A nanobody against the UPF0102 protein FD188_1678

The starting design is a nanobody (VHH) set against the UPF0102 protein FD188_1678 from Ignavibacteria bacterium, possibly just one domain of it. All structures and outcomes here are model predictions, plausible but never checked by measurement.

Target sequence: MSEAKNKRAKGKEGEDIARKFLEKLGYAIIEENYQFGHGEIDLIADDNGEIVFVEVKTRKSLEYGDPETAITKKKIAQIKKVAAAYLVNNNITEQTCRIDAIAILLQNERTPLINHYYNVG

Starting nanobody: QVQLVESGGGSVQAGGSLRLSCAASGQTSSIKEYGWFRQAPGKEREGVAALLVISGRAYYADSVKGRFTVSLDNAKNTVYLQMNSLKPEDTALYYCAAADGILLGLRPPSSYTYWGQGTQVTVSA

Predicted complex (target, then binder):
Amino acid sequence: MSEAKNKRAKGKEGEDIARKFLEKLGYAIIEENYQFGHGEIDLIADDNGEIVFVEVKTRKSLEYGDPETAITKKKIAQIKKVAAAYLVNNNITEQTCRIDAIAILLQNERTPLINHYYNVG
Amino acid sequence: QVQLVESGGGSVQAGGSLRLSCAASGQTSSIKEYGWFRQAPGKEREGVAALLVISGRAYYADSVKGRFTVSLDNAKNTVYLQMNSLKPEDTALYYCAAADGILLGLRPPSSYTYWGQGTQVTVSA
């Protein structure tokens, strides 16, 4: 017997939306779901030679979003650790980097609302 | 640990096309980015195109945008440079290069670890 909507399926949908949004901004997606140790980064993108580590947060319309949906300081610190590993593991020495967040509100039978927070860390 | 062998060079009339190939062998899983360079007599080696392996993202020098296309066949570990609408100023020795790091764009030759021997392209007026 199947129960509630799979959280993994919602996360996948949100990441697909974020990917398309970033591509429309002119970013190129380098990697998806990069994992290191117990941490992960949802998307890694190239913004005209700058490496962008992207956190995607997806919510349903029925879960009224937090006004403070900005990524937490704890999450930013976790992302920084994984990002540092990414830079070392891929011998990235000449490019600047930053962390962005994308908040997605999935709406029943409506277009998702997307907020892009530039350089949050 | 990685060997690169270019092929496909030759002579062509202006407006013609050539397709260069670069076969990679050895520890090819370490390659993160490929580059195509060219060097005309008496000039410095310059970047022409680059390709990021993980995503297929391509980068081009302004002088070749719209005319050259870089691509990768992962199954064959072979990178290609399709050169269309060739001009006499494209005449050069063309080199394939590979890096074990992500570079994102046209970077100097010093950023690349592995090099081929080069293949000559000659474009007649």

Numbering runs sequentially along each chain and follows no antibody scheme. The nanobody's CDR2 lies on the target's strands at Ala28, Ile30, Glu31 and Asp46. CDR3 reaches from target Ile30 and Ile51 to a helix end at Asn90 and the loop beyond it, while Lys32 in CDR1 hydrogen-bonds to target Asn90. Each variant is built on, and compared with, the best design so far, called the working design. Replacements are always in the nanobody.

The first variant is Ile54His/Ser55Ala/Ile102Leu. In CDR2, Ile54 packs against target Ile30 and Glu31, and Ser55 grazes target Ile29 and Ile30. In CDR3, Ile102 rests on target Asn90 and Ile92 and shares a backbone hydrogen bond with that asparagine. The variant underperforms badly in silico and has no reliable pose. Both loops change, so blame cannot be assigned.

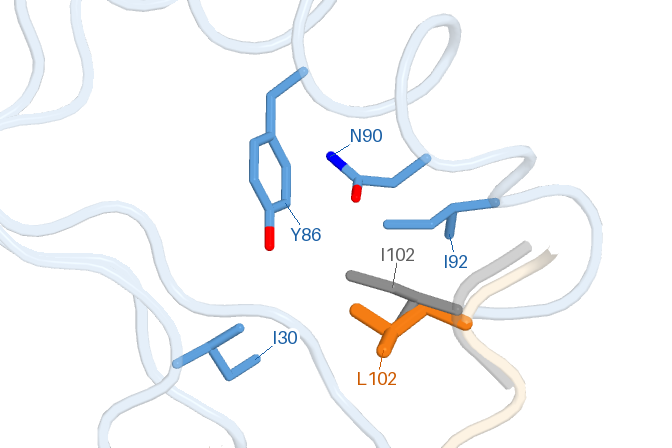
Ile102Leu beside target Ile30, Tyr86, Asn90 and Ile92, with the old side chain gray, the new one orange and target residues blue. In every panel, a dashed line is a polar contact in that particular model; the text follows the consensus of the predictions, so the two can differ.

Gly101Arg/Leu103Tyr alters CDR3, where Gly101 skims target Asn90 and Asn91 and the Leu103 backbone hydrogen-bonds to target Gln95. It underperforms by a wide margin, its placement uncertain. Arginine may need room, or a backbone shape, that only glycine finds here.

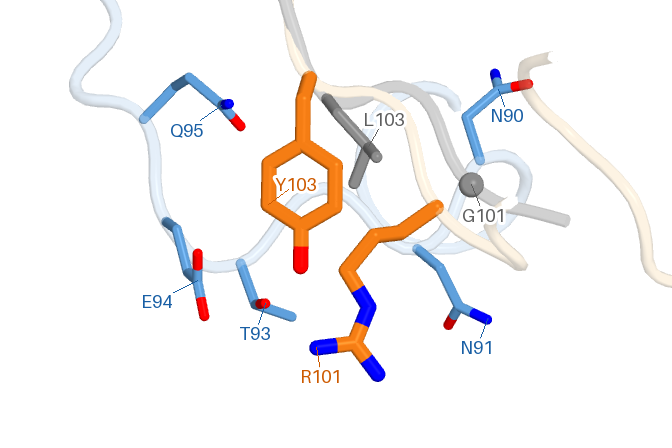
Gly101Arg/Leu103Tyr with target Asn90, Asn91, Thr93, Glu94 and Gln95.

Ile54Val/Ala99Thr shortens the side chain lying on target Ile30 and Glu31 and enlarges a CDR3 residue with no steady contact. The pair underperforms, and the model cannot place it firmly. Valine may cover too little of the strand, or threonine may disturb the loop.

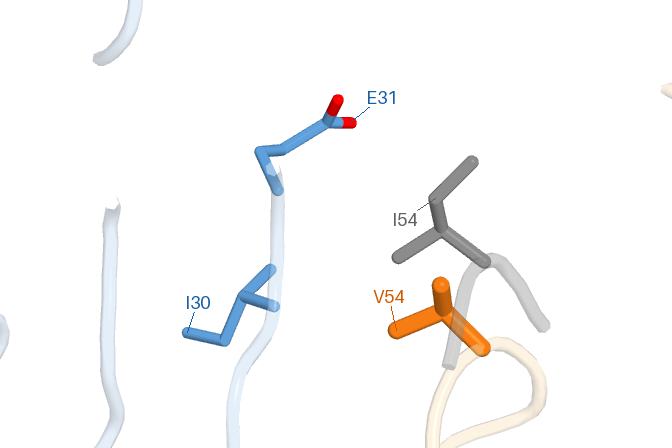
Ile54Val near target Ile30 and Glu31.

Ile102Pro/Leu103Phe changes the residues whose backbones bond to target Asn90 and Gln95. In silico it falls far below the working design, without a settled pose. Proline has no amide hydrogen and restricts the backbone, which could upset these bonds.

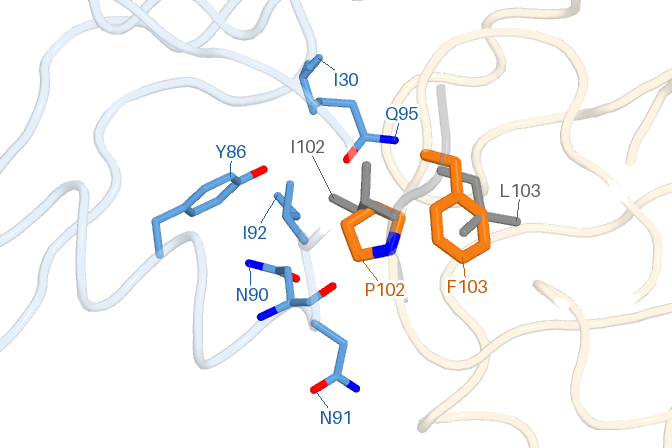
Ile102Pro/Leu103Phe laid onto the earlier pose, with target Ile30, Tyr86, Asn90, Asn91, Ile92 and Gln95.

Next comes Leu104Pro/Arg107Tyr, both in CDR3. Leu104 nestles among target Ile30, Asp46, Gly49 and Ile51, and Arg107 leans on target Gln95. This variant underperforms heavily, and no dependable arrangement emerges. Proline probably cannot fill the space that leucine does.

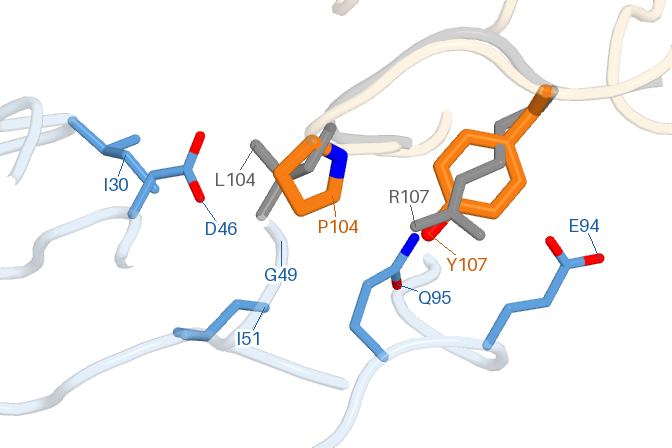
Leu104Pro/Arg107Tyr laid onto the earlier pose, with target Ile30, Asp46, Gly49, Ile51, Glu94 and Gln95.

Leu52Trp/Ile102Tyr puts rings in place of CDR2's Leu52, which touches target Ile30, and of Ile102, on target Asn90 and Ile92. It underperforms severely and leaves the pose in doubt. Either ring may be too bulky.

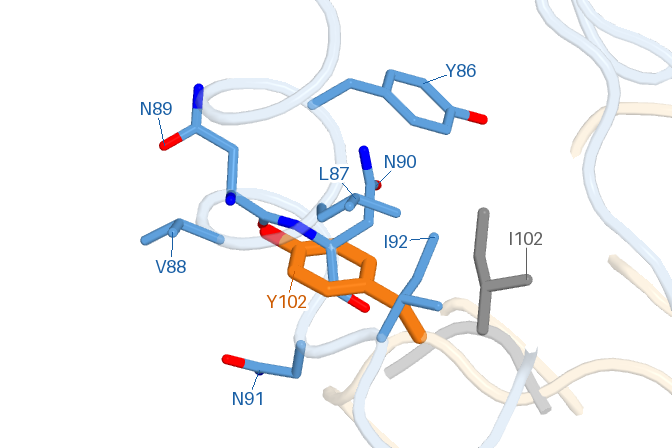
Ile102Tyr laid onto the earlier pose, beside target Tyr86 through Ile92.

Ile102Ser/Ser111Asn changes that same isoleucine and a CDR3 serine that just brushes target Glu94. The result is far worse in silico, with no trustworthy placement. Small, polar serine would likely give up the hydrophobic contact with target Ile92.

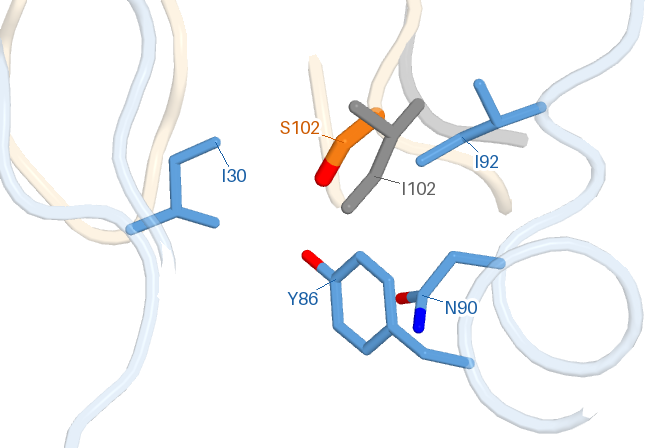
Ile102Ser with target Ile30, Tyr86, Asn90 and Ile92.

Ile102Phe/Leu104Ile swaps the CDR3 side chains facing target Ile92 and Ile51, respectively. It underperforms sharply and cannot be positioned reliably. Both replacements are hydrophobic, which suggests that shape matters too.

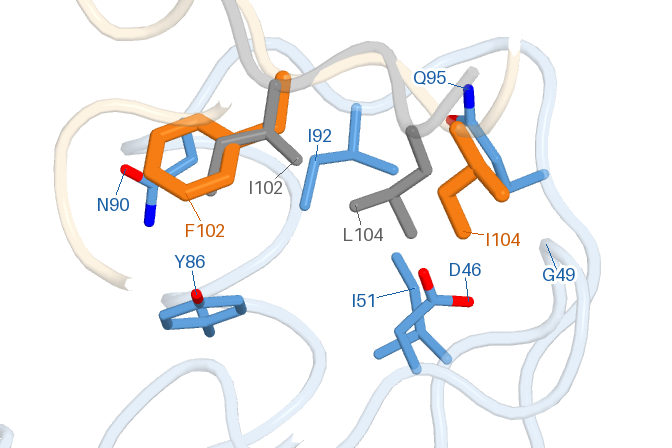
Ile102Phe/Leu104Ile laid onto the earlier pose, with target Asp46, Gly49, Ile51, Tyr86, Asn90, Ile92 and Gln95.

Leu52Ile/Ile102Leu exchanges isomers at the contacts with target Ile30 and with target Asn90 and Ile92. It underperforms, and its pose is unclear. Size is unchanged, so the position of a branch may matter at one site or both.

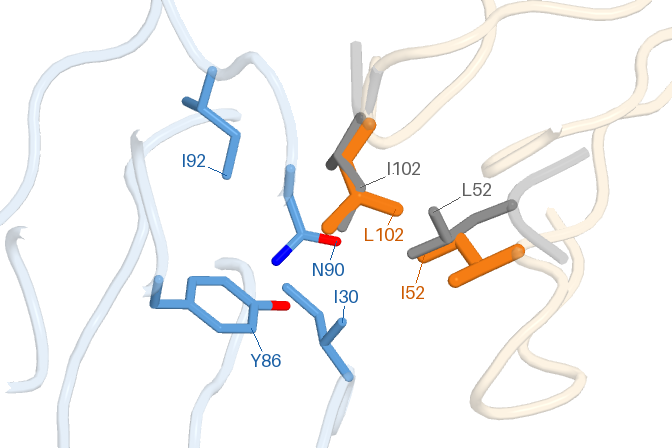
Leu52Ile/Ile102Leu with target Ile30, Tyr86, Asn90 and Ile92.

Ile54Leu/Arg57Phe lies within CDR2. Ile54 sits on target Ile30 and Glu31, while Arg57 touches target Ala28 and forms a salt bridge with target Asp46. This variant outperforms in silico and becomes the working design. Phe57 spreads over target Ala28, Ile29 and Ile30, and Leu54 lightly meets target Glu31, Tyr34, Tyr86 and Asn90. Nanobody Ser55 and Lys32 gain hydrogen bonds to the backbones of target Ile30 and Asn89, respectively. Covering the nonpolar strand may be worth more than the salt bridge, though neither replacement is isolated.

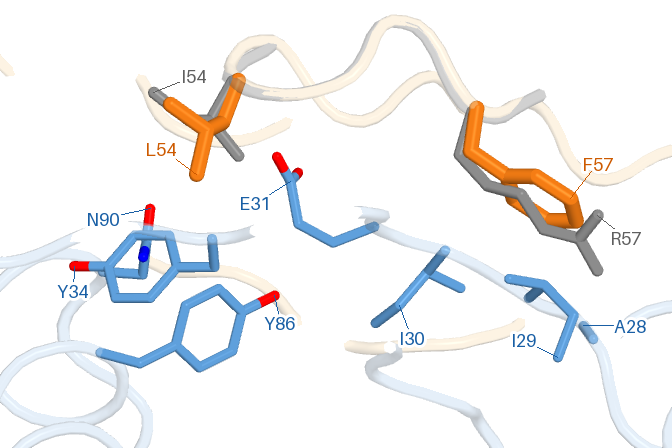
Ile54Leu/Arg57Phe, with the old nanobody laid onto the new pose, among target Ala28, Ile29, Ile30, Glu31, Tyr34, Tyr86 and Asn90.

Tyr34Phe/Leu52Ile removes a hydroxyl from the nanobody's own Tyr34, a CDR1 residue without steady target contact, and reshapes the leucine on target Ile30. It outperforms the working design, and both replacements are kept. Phe34 stays clear of the target and Ile52 still meets target Ile30, so the contacts do not explain the gain. Tolerance of Ile52 here casts suspicion on Ile102Leu in their earlier pairing, although the background differs.

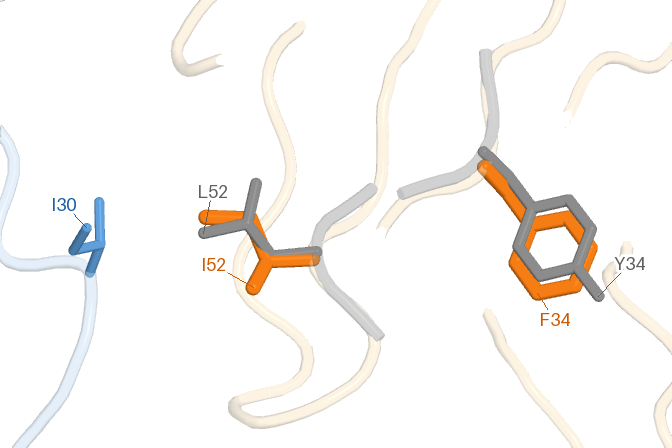
Tyr34Phe/Leu52Ile with target Ile30.

Ser111Lys/Thr113Ser changes two CDR3 residues that have no lasting target contact in the working design. Performance in silico is about level, and neither is adopted. Lys111 forms a salt bridge with target Glu94, while Ser113 makes no steady contact. A charge pair at the rim may add little, since water competes for both partners.

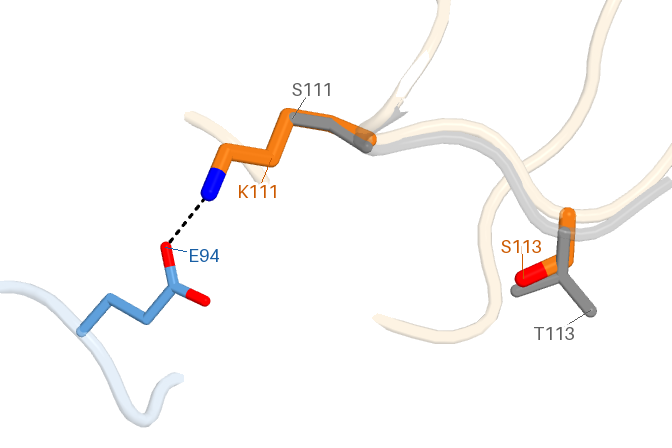
Ser111Lys/Thr113Ser with target Glu94.

Tyr59Phe/Leu103Ile involves two hydrogen bonds, from CDR2's Tyr59 to target Asp46 and from the Leu103 backbone to target Gln95. The variant underperforms greatly and has no convincing pose. Phenylalanine lacks the hydroxyl, which could leave target Asp46 without a partner, though Ile103 may also strain the loop.

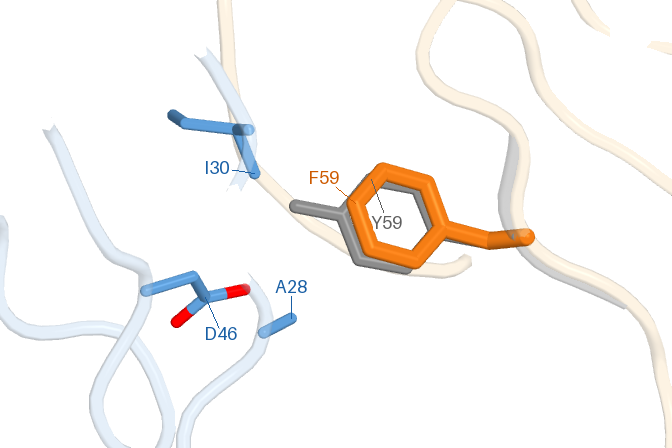
Tyr59Phe laid onto the earlier pose, with target Ala28, Ile30 and Asp46.

In Ser55Asp/Gly101Ser, the outgoing serine bonds to the backbone of target Ile30 and lies against target Glu31, and the glycine skims target Asn90 and Asn91. It trails the working design by a long way, with its placement unresolved. Charged aspartate cannot donate a side-chain hydrogen bond and may repel target Glu31, and losing glycine could again be costly.

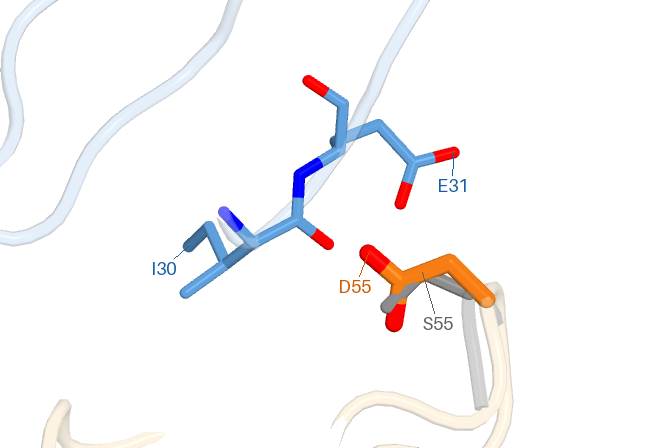
Ser55Asp laid onto the earlier pose, with target Ile30 and Glu31.

Asp100Asn/Ile102Tyr changes CDR3's Asp100, which hydrogen-bonds to target Asn91, and the isoleucine on target Asn90 and Ile92. It underperforms drastically and yields no secure pose. Tyrosine may again crowd the helix end, which obscures any effect of removing the charge.

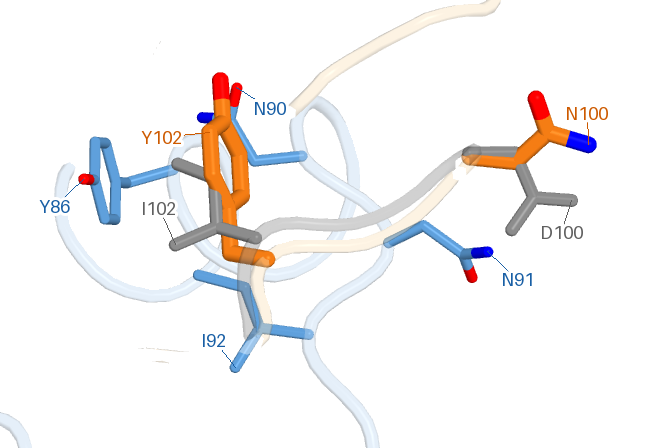
Asp100Asn/Ile102Tyr laid onto the earlier pose, with target Tyr86, Asn90, Asn91 and Ile92.

Glu33Ser/Arg107Ser/Ser111Lys changes one CDR1 and two CDR3 residues, none in steady contact with the target at this stage. It outperforms in silico, and all three are carried forward. Lys111 pairs with target Glu94, and neither new serine makes a steady contact. Nanobody Ile102 gains packing on target Tyr86, while Leu103 loses its backbone bond to target Gln95. The same salt bridge brought no clear gain before, so the serines may contribute by letting the loops settle differently.

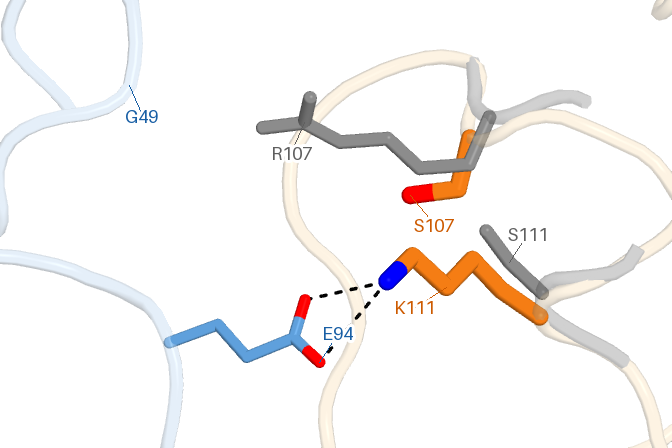
Arg107Ser/Ser111Lys with target Gly49 and Glu94.

This last working design is the best overall. It carries Glu33Ser/Tyr34Phe/Leu52Ile/Ile54Leu/Arg57Phe/Arg107Ser/Ser111Lys, far outperforms the start in silico, and has a confidently predicted interface.

Final nanobody: QVQLVESGGGSVQAGGSLRLSCAASGQTSSIKSFGWFRQAPGKEREGVAALIVLSGFAYYADSVKGRFTVSLDNAKNTVYLQMNSLKPEDTALYYCAAADGILLGLSPPSKYTYWGQGTQVTVSA

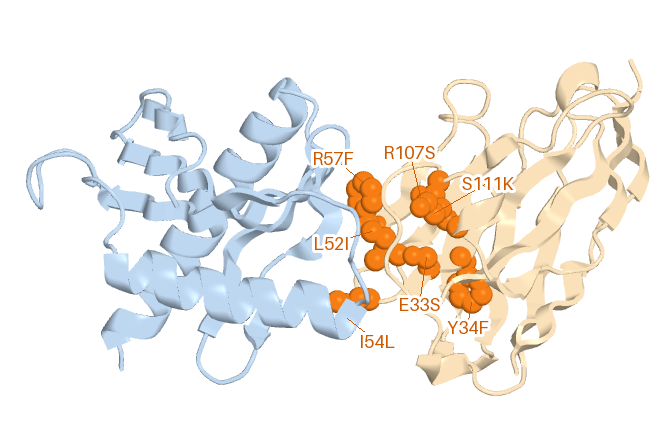
The final complex, with the target pale blue, the nanobody pale orange and side chains that differ from the start as orange spheres.

The predictions favor hydrophobic cover for the target's strands: nanobody Ile52 on target Ile30, Phe57 across target Ala28 to Ile30, and Leu54 on target Glu31 and Tyr34. Beside these, they favor hydroxyls at Ser55 and Tyr59, bonding to the backbone of target Ile30 and to target Asp46. In CDR3 they favor keeping Asp100 through Leu104 intact. Asp100 and Ile102 make backbone bonds to target Asn91 and Asn90, Ile102 fits against target Tyr86 and Ile92, and Leu104 sits among target Asp46, Gly49, Ile51 and Gln95. Lys111 suits target Glu94, with no demonstrated benefit alone.

Since replacements always come in groups, the cautions are inferences. The predictions weigh against any substitute tried for Ile102, proline or isoleucine for Leu104, a side chain at Gly101, bulk at 52, an acid at 55 and loss of the Tyr59 hydroxyl.